Minibinder design against a Clp ATPase C-terminal domain

The site on this Clp ATPase C-terminal domain-containing protein, from a Gammaproteobacteria bacterium, asks a binder to cover a broad hydrophobic surface while also satisfying the charged side chains and exposed backbone around it. All structures and binding effects described here come from computation, not measurement, and may be mistaken.

Target sequence: MPKKLGQIARLTQRLVDRDLDFQVTEKAIERLAALGFDPVYGARPLKRTIRSELESPLAQSILSGQFNSGDTIVSDFDGTGFTLECYIQPTAQVA

Starting binder, 65 residues: PSEAEREREFMKAMLRSVLSKMNKSKSGRAIALAMEAIYGISEAIANGDYEEAYRIEKEFLRELQ

A model of the two together, with the target as the first chain:
Amino acid sequence: MPKKLGQIARLTQRLVDRDLDFQVTEKAIERLAALGFDPVYGARPLKRTIRSELESPLAQSILSGQFNSGDTIVSDFDGTGFTLECYIQPTAQVA
Amino acid sequence: PSEAEREREFMKAMLRSVLSKMNKSKSGRAIALAMEAIYGISEAIANGDYEEAYRIEKEFLRELQ
Repeated sequence: MPKKLGQIARLTQRLVDRDLDFQVTEKAIERLAALGFDPVYGARPLKRTIRSELESPLAQSILSGQFNSGDTIVSDFDGTGFTLECYIQPTAQVA
Repeated sequence: PSEAEREREFMKAMLRSVLSKMNKSKSGRAIALAMEAIYGISEAIANGDYEEAYRIEKEFLRELQ
């Protein structure tokens, strides 16, 4: 690689270094599909949509220190906008 | 069904397949591979190369077995 890690590679390194996981809900997937397609331009908006709604907000939240080591970050859609929150596991056994 | 509608459904199926697999894998590596796969799939579909999009999806799924 000629110079620097790409944004995805930097995001991966931060996730691994901090032991973070990331998940996307079905509602968020459906909204991304809706935003990522245009009747005139086809699937061309998908890349921008994923970058602006998933990759960039995830990277910013990690850099801002919003999440702790071991957290699972969940991207969801609440009907108004995309959200990033720590998954709160319902009563479950660790072992 | 129109060509645009077929493209929309294909893109949606690809997106769901990749992100659902990412969700099950629970690792930073899976996340990076999924985003790279989606970016490649998006480019392939935009170029009308649906076989390339499918190839990228299958490679991603295999990589995370």

The binder's first helix runs from target Phe37 past Ala33 to a strand around target Gln23. A loop then leads into the second helix, which crosses target Ile8, Ile50 and Lys47. Mutations are always in the binder, and each trial is compared with the reference, the best design up to that point.

Trial 1. E7Q/N23L is predicted to be severely damaging. Binder Asn23 hydrogen-bonds to the backbone of target Val24 and makes a backbone hydrogen bond to Gln23; leucine keeps neither and simply lies against target Phe22 and Gln23. Binder Gln7 still touches target Phe37 but loses glutamate's hydrogen bond to the Ala43 backbone. Polar anchors disappear at both ends of the helix, and either loss could matter.

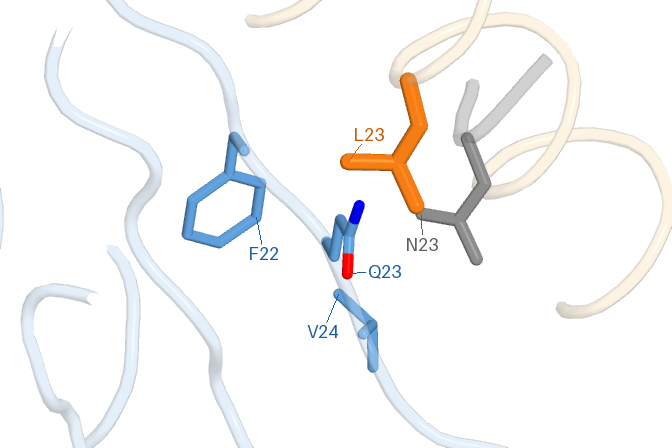
N23L beside target Phe22, Gln23 and Val24, with the old side chain in gray, the new one in orange and target residues in blue. The close-ups each come from a single predicted structure, whose polar contacts are dashed; some don't hold up in repeat predictions, and the text doesn't count them.

Trial 2. With L19F/K26R/S42G, predicted affinity increases. Binder Phe19 keeps leucine's contacts with target Val24 and Ile29 and also reaches Leu54, plausibly filling the hydrophobic space better. Binder Arg26 forms a salt bridge with target Asp21 and a hydrogen bond to Thr72, where lysine only grazed the surface. Binder Gly42 gives up serine's packing against target Leu46 and Lys47, and binder Glu7 loses its bond to the target Ala43 backbone. The three mutations share the credit and enter the reference.

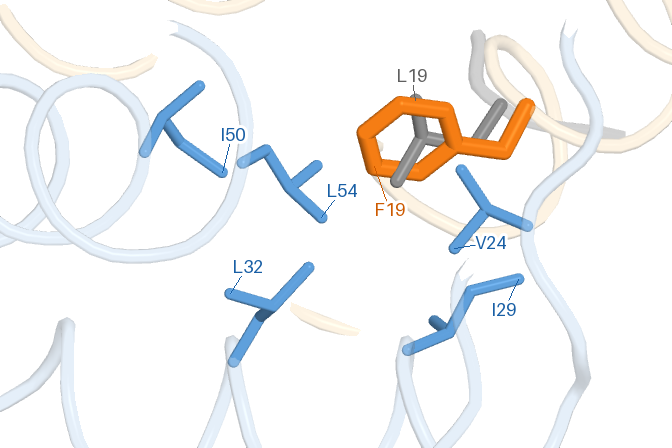
L19F among target Val24, Ile29, Leu32, Ile50 and Leu54.

Trial 3. A4S/R26E/A46V is predicted to be tolerated, with no real change, and the reference stands. Binder Glu26 loses the links to target Asp21 and Thr72, and binder Ser4 only skims target Phe37. Binder Val46 adds target Ala43 to its Arg44 contact. Unless that gain compensates, the salt bridge from the loop seems to contribute little.

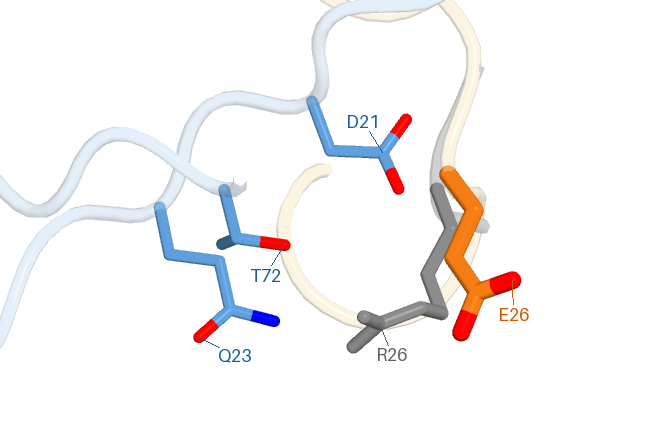
R26E near target Asp21, Gln23 and Thr72.

Trial 4. A32G/M35L is predicted to be advantageous and becomes part of the reference. Binder Ala32 rests on target Thr12, whereas glycine makes a backbone hydrogen bond to it, perhaps because the helix can approach more closely. Binder Leu35 keeps methionine's contact with target Ile8 but trades Ile50 and Leu54 for Glu55. Binder Ile38 also leaves target Ile50, so the contacts do not fully explain the gain.

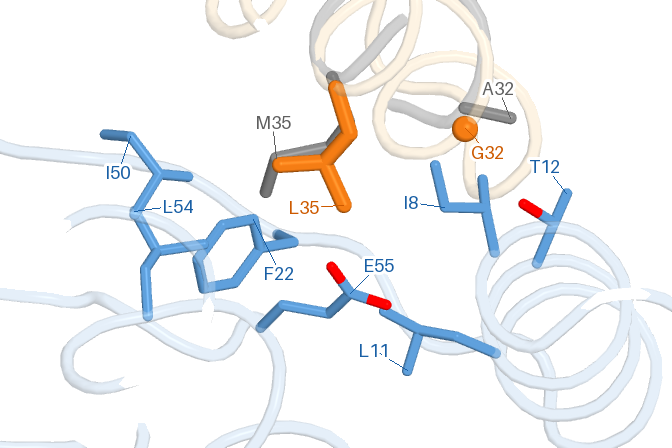
M35L and A32G with target Ile8, Thr12, Ile50, Leu54 and Glu55.

Trial 5. L15M/E36Q leaves predicted affinity essentially unchanged and is not kept. Binder Met15 retains leucine's contacts with target Ala33 and Leu46 and adds Leu32, while binder Phe19 loses target Leu32 and Leu54. The packing appears to be redistributed without improving. Binder residue 36 touches target Ile8 with or without its charge.

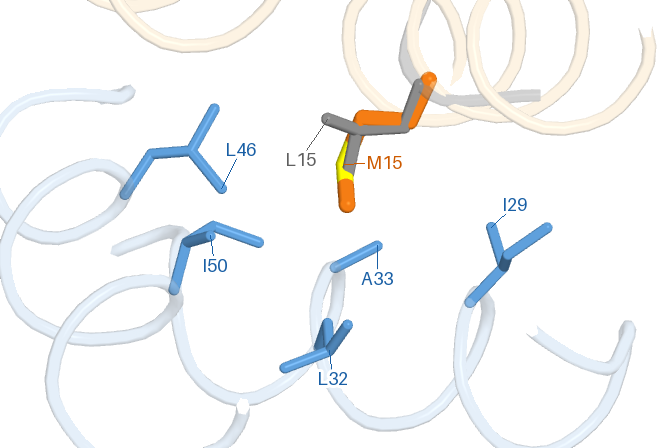
L15M among target Ile29, Leu32, Ala33, Leu46 and Ile50.

Trial 6. Predicted affinity decreases with R8K/L35A/I45Q. Binder Ala35 no longer reaches target Glu55, and binder Glu36 and Tyr39 both lose target Ile8. Binder Lys8 and Gln45 keep their predecessors' contacts with target Phe37 and Ala43, respectively. Thinner packing around target Ile8 is a plausible cause, as is placing a polar amide against target Ala43.

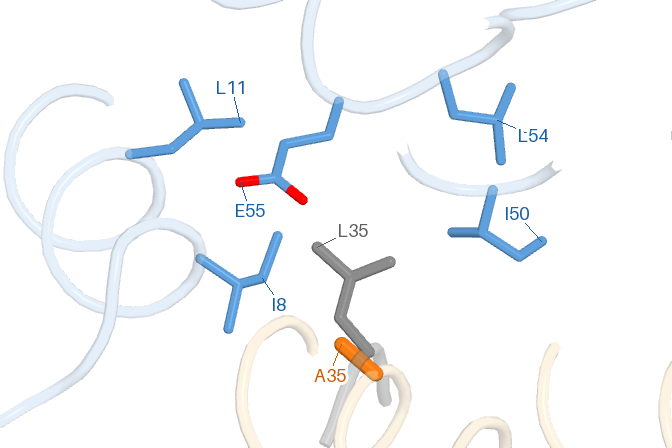
L35A facing target Ile8, Leu11, Ile50, Leu54 and Glu55.

Trial 7. M11L/K12L is predicted to be neutral, so the reference is retained. Binder Met11 spans target Ala33, Gly36, Phe37, Ala43 and Leu46; the shorter leucine keeps only Phe37 and Leu46. Binder Leu12 adds target Glu30 to lysine's Ala33 contact, and binder Leu15 picks up target Leu32. These gains may offset the lost reach, or the two large hydrophobic partners may be the ones that count.

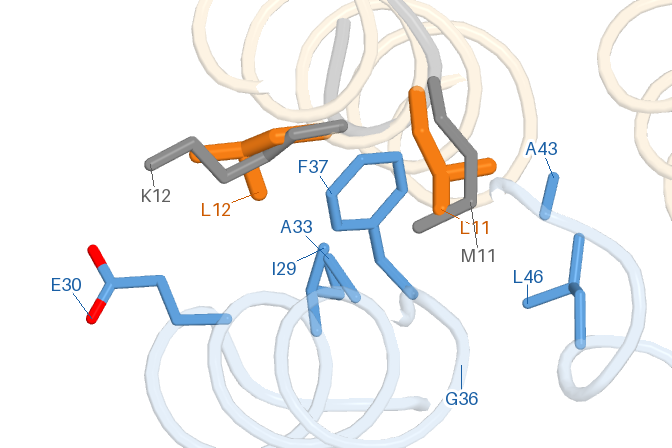
M11L and K12L with target Glu30, Ala33, Gly36, Phe37, Ala43 and Leu46.

Trial 8. For R8T/L15Q/R29V, predicted affinity decreases sharply. Binder Gln15 keeps target Ala33 but loses Leu46, and binder Met11 comes away from target Ala33, Gly36 and Ala43. Binder residue 8 still meets target Phe37, and binder residue 29 stays peripheral. The likeliest cause is an amide in a hydrophobic recess, although threonine and valine are also poorer helix formers than the arginines they replace.

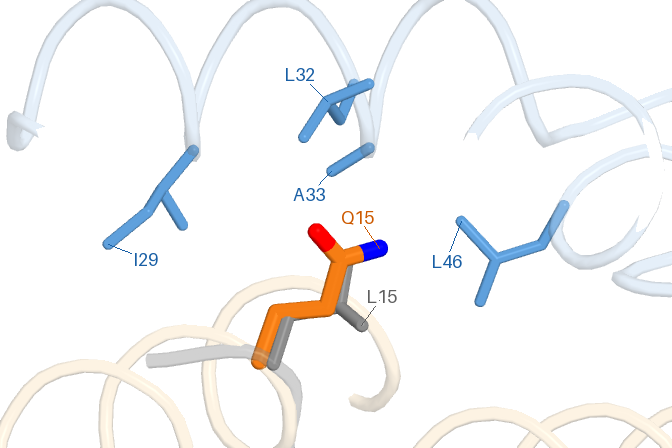
L15Q beside target Ile29, Leu32, Ala33 and Leu46.

Trial 9. E7R/R16Q/N23G is predicted to be highly damaging. Binder Arg16 forms salt bridges with target Glu26 and Glu30, which glutamine replaces with a hydrogen bond to Glu26 and contact with Ile29. Binder Gly23 loses asparagine's hydrogen bonds to the target strand, while binder Arg7 stays on target Phe37. A new salt bridge from binder Lys12 to target Glu30 appears not to make up for these losses.

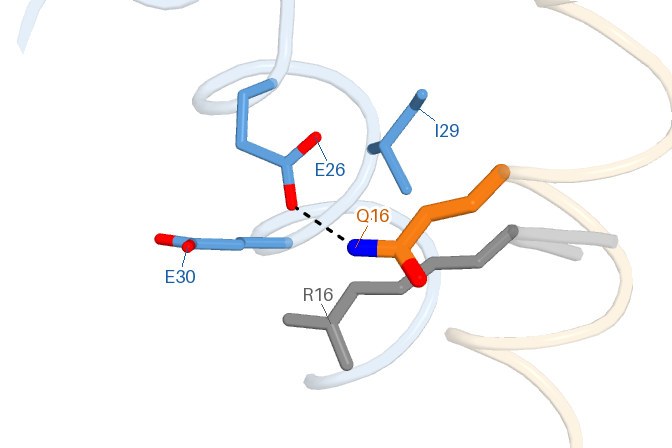
R16Q facing target Glu26, Ile29 and Glu30.

Trial 10. E7A/K12L/L61K has no appreciable effect on predicted affinity and is set aside. Binder Ala7 still touches target Phe37, and binder Leu12 still touches target Ala33. Binder residue 61, in the third helix, has no consistent target contact in either form. Neither original charge, at 7 or 12, seems necessary.

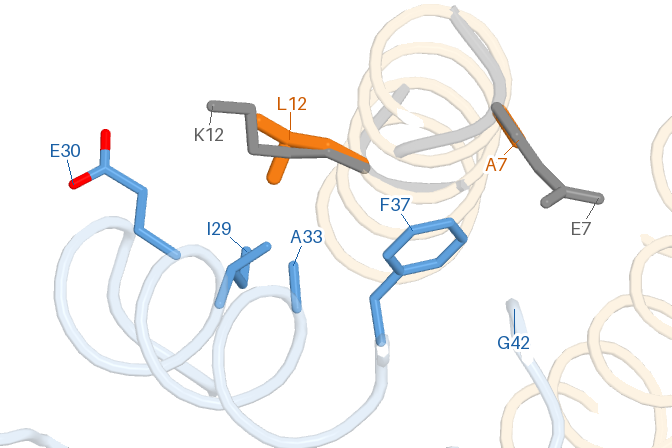
K12L and E7A near target Glu30, Ala33, Phe37 and Gly42.

Trial 11. E7I/N23I is predicted to be damaging. Binder Ile7 keeps the contact with target Phe37. Binder Ile23 touches target Gln23 but loses both of asparagine's hydrogen bonds, and binder Met22 slips off target Gln23. Because position 7 accepts alanine in trial 10, suspicion falls mainly on position 23, though a branched residue at 7 could add a cost.

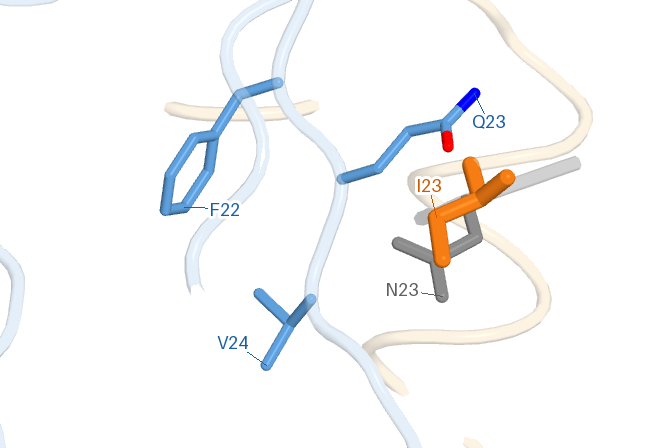
N23I against target Phe22, Gln23 and Val24.

Trial 12. A4V/I45W brings a large decrease in predicted affinity. Binder Val4 packs against target Phe37 and Pro39, which alanine only brushes, and binder Trp45 adds target Phe37 to its Ala43 contact. Elsewhere, binder Met11 loses target Gly36, and binder Arg16 loses its salt bridge to target Glu30. Extra bulk around target Phe37 may push the first helix out of position.

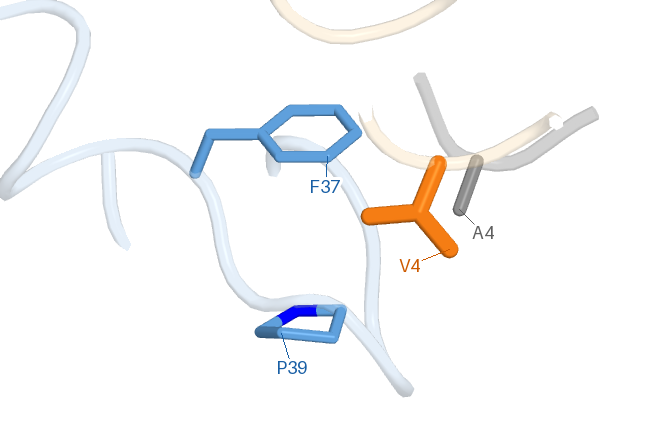
A4V next to target Phe37 and Pro39.

Trial 13. A4N/R8Q is predicted to be tolerated without benefit, and the reference is unchanged. Binder Asn4 gains closer contact with target Phe37 and a hydrogen bond to the Pro39 backbone. Binder Gln8 lies on target Phe37 as arginine does. A hydrogen bond at this edge may do little more than replace one to water.

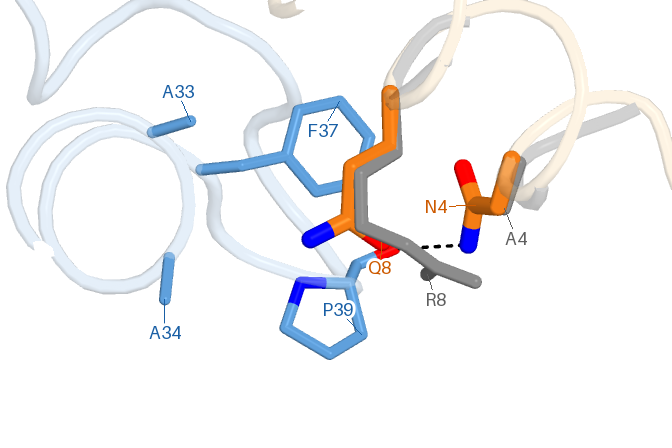
A4N and R8Q with target Ala33, Ala34, Phe37 and Pro39.

Trial 14. With L15F/N23E, predicted affinity decreases steeply. Binder Phe15 keeps target Leu46 but shifts from Ala33 to Leu32. Binder Met11 loses target Ala43 and binder Phe19 loses target Leu54, suggesting that the new ring crowds its neighbors. Binder Glu23 keeps a hydrogen bond to the target Val24 backbone but, like the other replacements there, loses the backbone bond to target Gln23. Either mutation could be responsible.

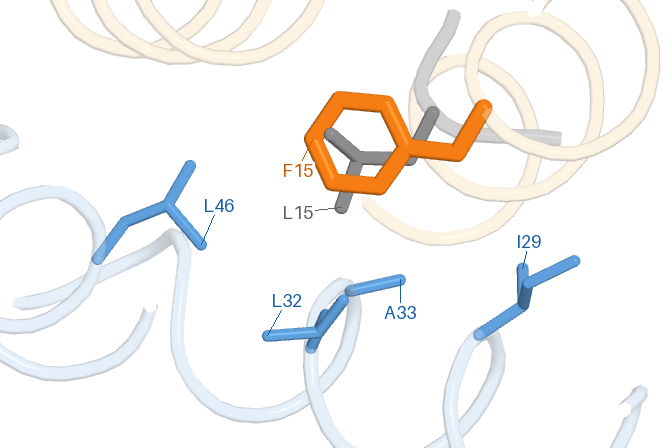
L15F among target Ile29, Leu32, Ala33 and Leu46.

Trial 15. R8Q/I31T is predicted to be advantageous, and both mutations join the reference. Binder Gln8 keeps target Phe37 and adds a hydrogen bond to the Ala33 backbone. The smaller binder Thr31 preserves isoleucine's contacts with target Leu15 and Phe22. Binder Ile38 regains target Ile50, while binder Gly32 loses its bond to target Thr12. R8Q brings no gain alongside A4N in trial 13, which hints at a role for Thr31 but does not isolate it.

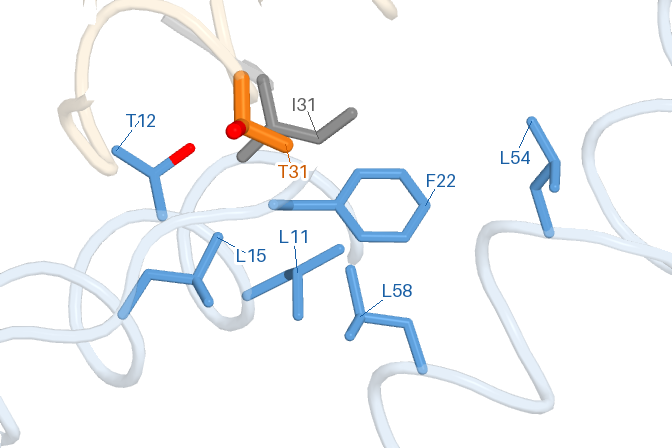
I31T with target Leu11, Thr12, Leu15, Phe22 and Leu54.

Trial 16. F19Y/G28F is predicted to be very damaging. Binder Tyr19 touches the same target Val24, Ile29 and Leu54 as phenylalanine but brings a hydroxyl into nonpolar surroundings. Binder Phe28 presses on target Val16, which glycine scarcely touches, and binder Ser27 loses its backbone hydrogen bond to target Asp21. Burial of the hydroxyl, displacement of the loop, or both may be at fault.

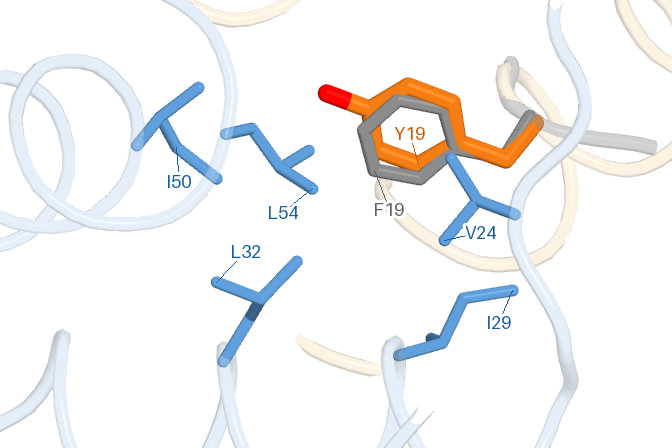
F19Y among target Val24, Ile29, Leu32, Ile50 and Leu54.

Trial 17. Predicted affinity decreases with A4Y/G28W. Binder Tyr4 stays on target Phe37. Unlike glycine, binder Trp28 packs extensively, against target Ile8, Thr12, Leu20, Leu58 and Ile62, and hydrogen-bonds to Thr12 and the Leu20 backbone. However, binder Ser27 again loses its bond to target Asp21, binder Thr31 leaves target Leu15, and binder Glu36 leaves target Ile8. A large ring at 28 seems to gain its contacts by disturbing existing ones.

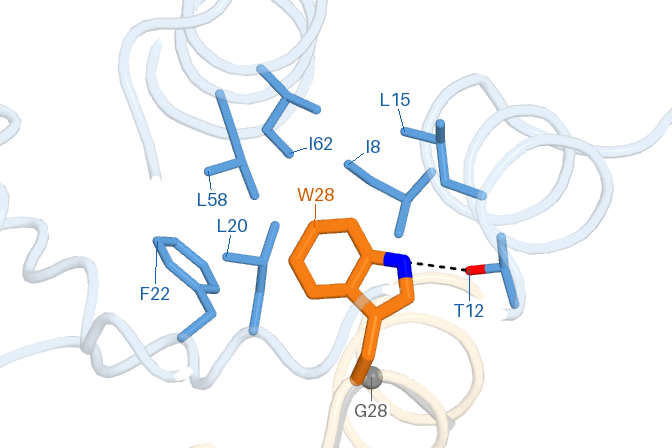
G28W with target Ile8, Thr12, Leu20, Leu58 and Ile62.

The best design overall comes from trial 15 and carries R8Q/L19F/K26R/I31T/A32G/M35L/S42G. It is predicted to bind much more strongly than the starting design, and its interface is modeled with confidence.

Final sequence: PSEAEREQEFMKAMLRSVFSKMNKSRSGRATGLALEAIYGIGEAIANGDYEEAYRIEKEFLRELQ

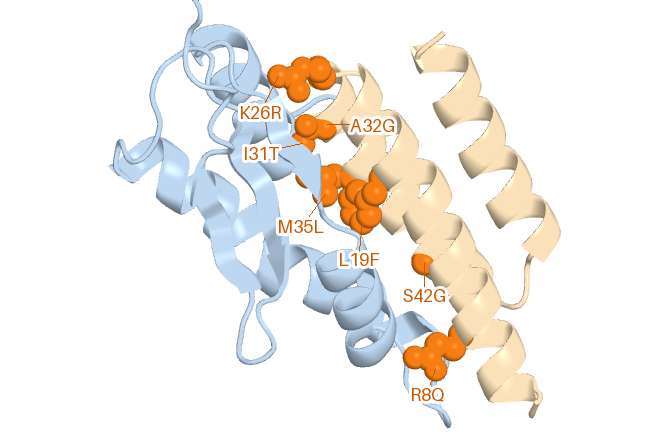
The final complex, with the target in pale blue, the binder in pale orange and side chains that differ from the start as orange spheres.

Every trial combines mutations, so preferences at single positions remain inferences. For the core, the predictions favor hydrophobic side chains of the right size: methionine or leucine at binder position 11 against target Phe37 and Leu46, leucine or methionine at 15 against target Ala33 and Leu46, and phenylalanine at 19 against target Val24, Ile29 and Leu54. On the binder's second helix they favor Leu35 against target Ile8, Ile45 against target Ala43, and small residues at 28, 31, 32 and 42.

Among polar contacts, the predictions most consistently favor binder Asn23 on the target strand at Gln23 and Val24, since every design that replaces it fares worse. They also support keeping binder Arg16 opposite target Glu26 and Glu30, and the backbone bond from binder Ser27 to target Asp21. Binder positions 7, 8, 12, 26 and 36 appear not to need their charges.

The predictions argue against glutamine or phenylalanine at binder position 15, tyrosine at 19, aromatic rings at 28, alanine at 35, and added hydrophobic bulk at 4 and 45 around target Phe37. A larger side chain that makes new contacts is often disfavored when its neighbors lose theirs.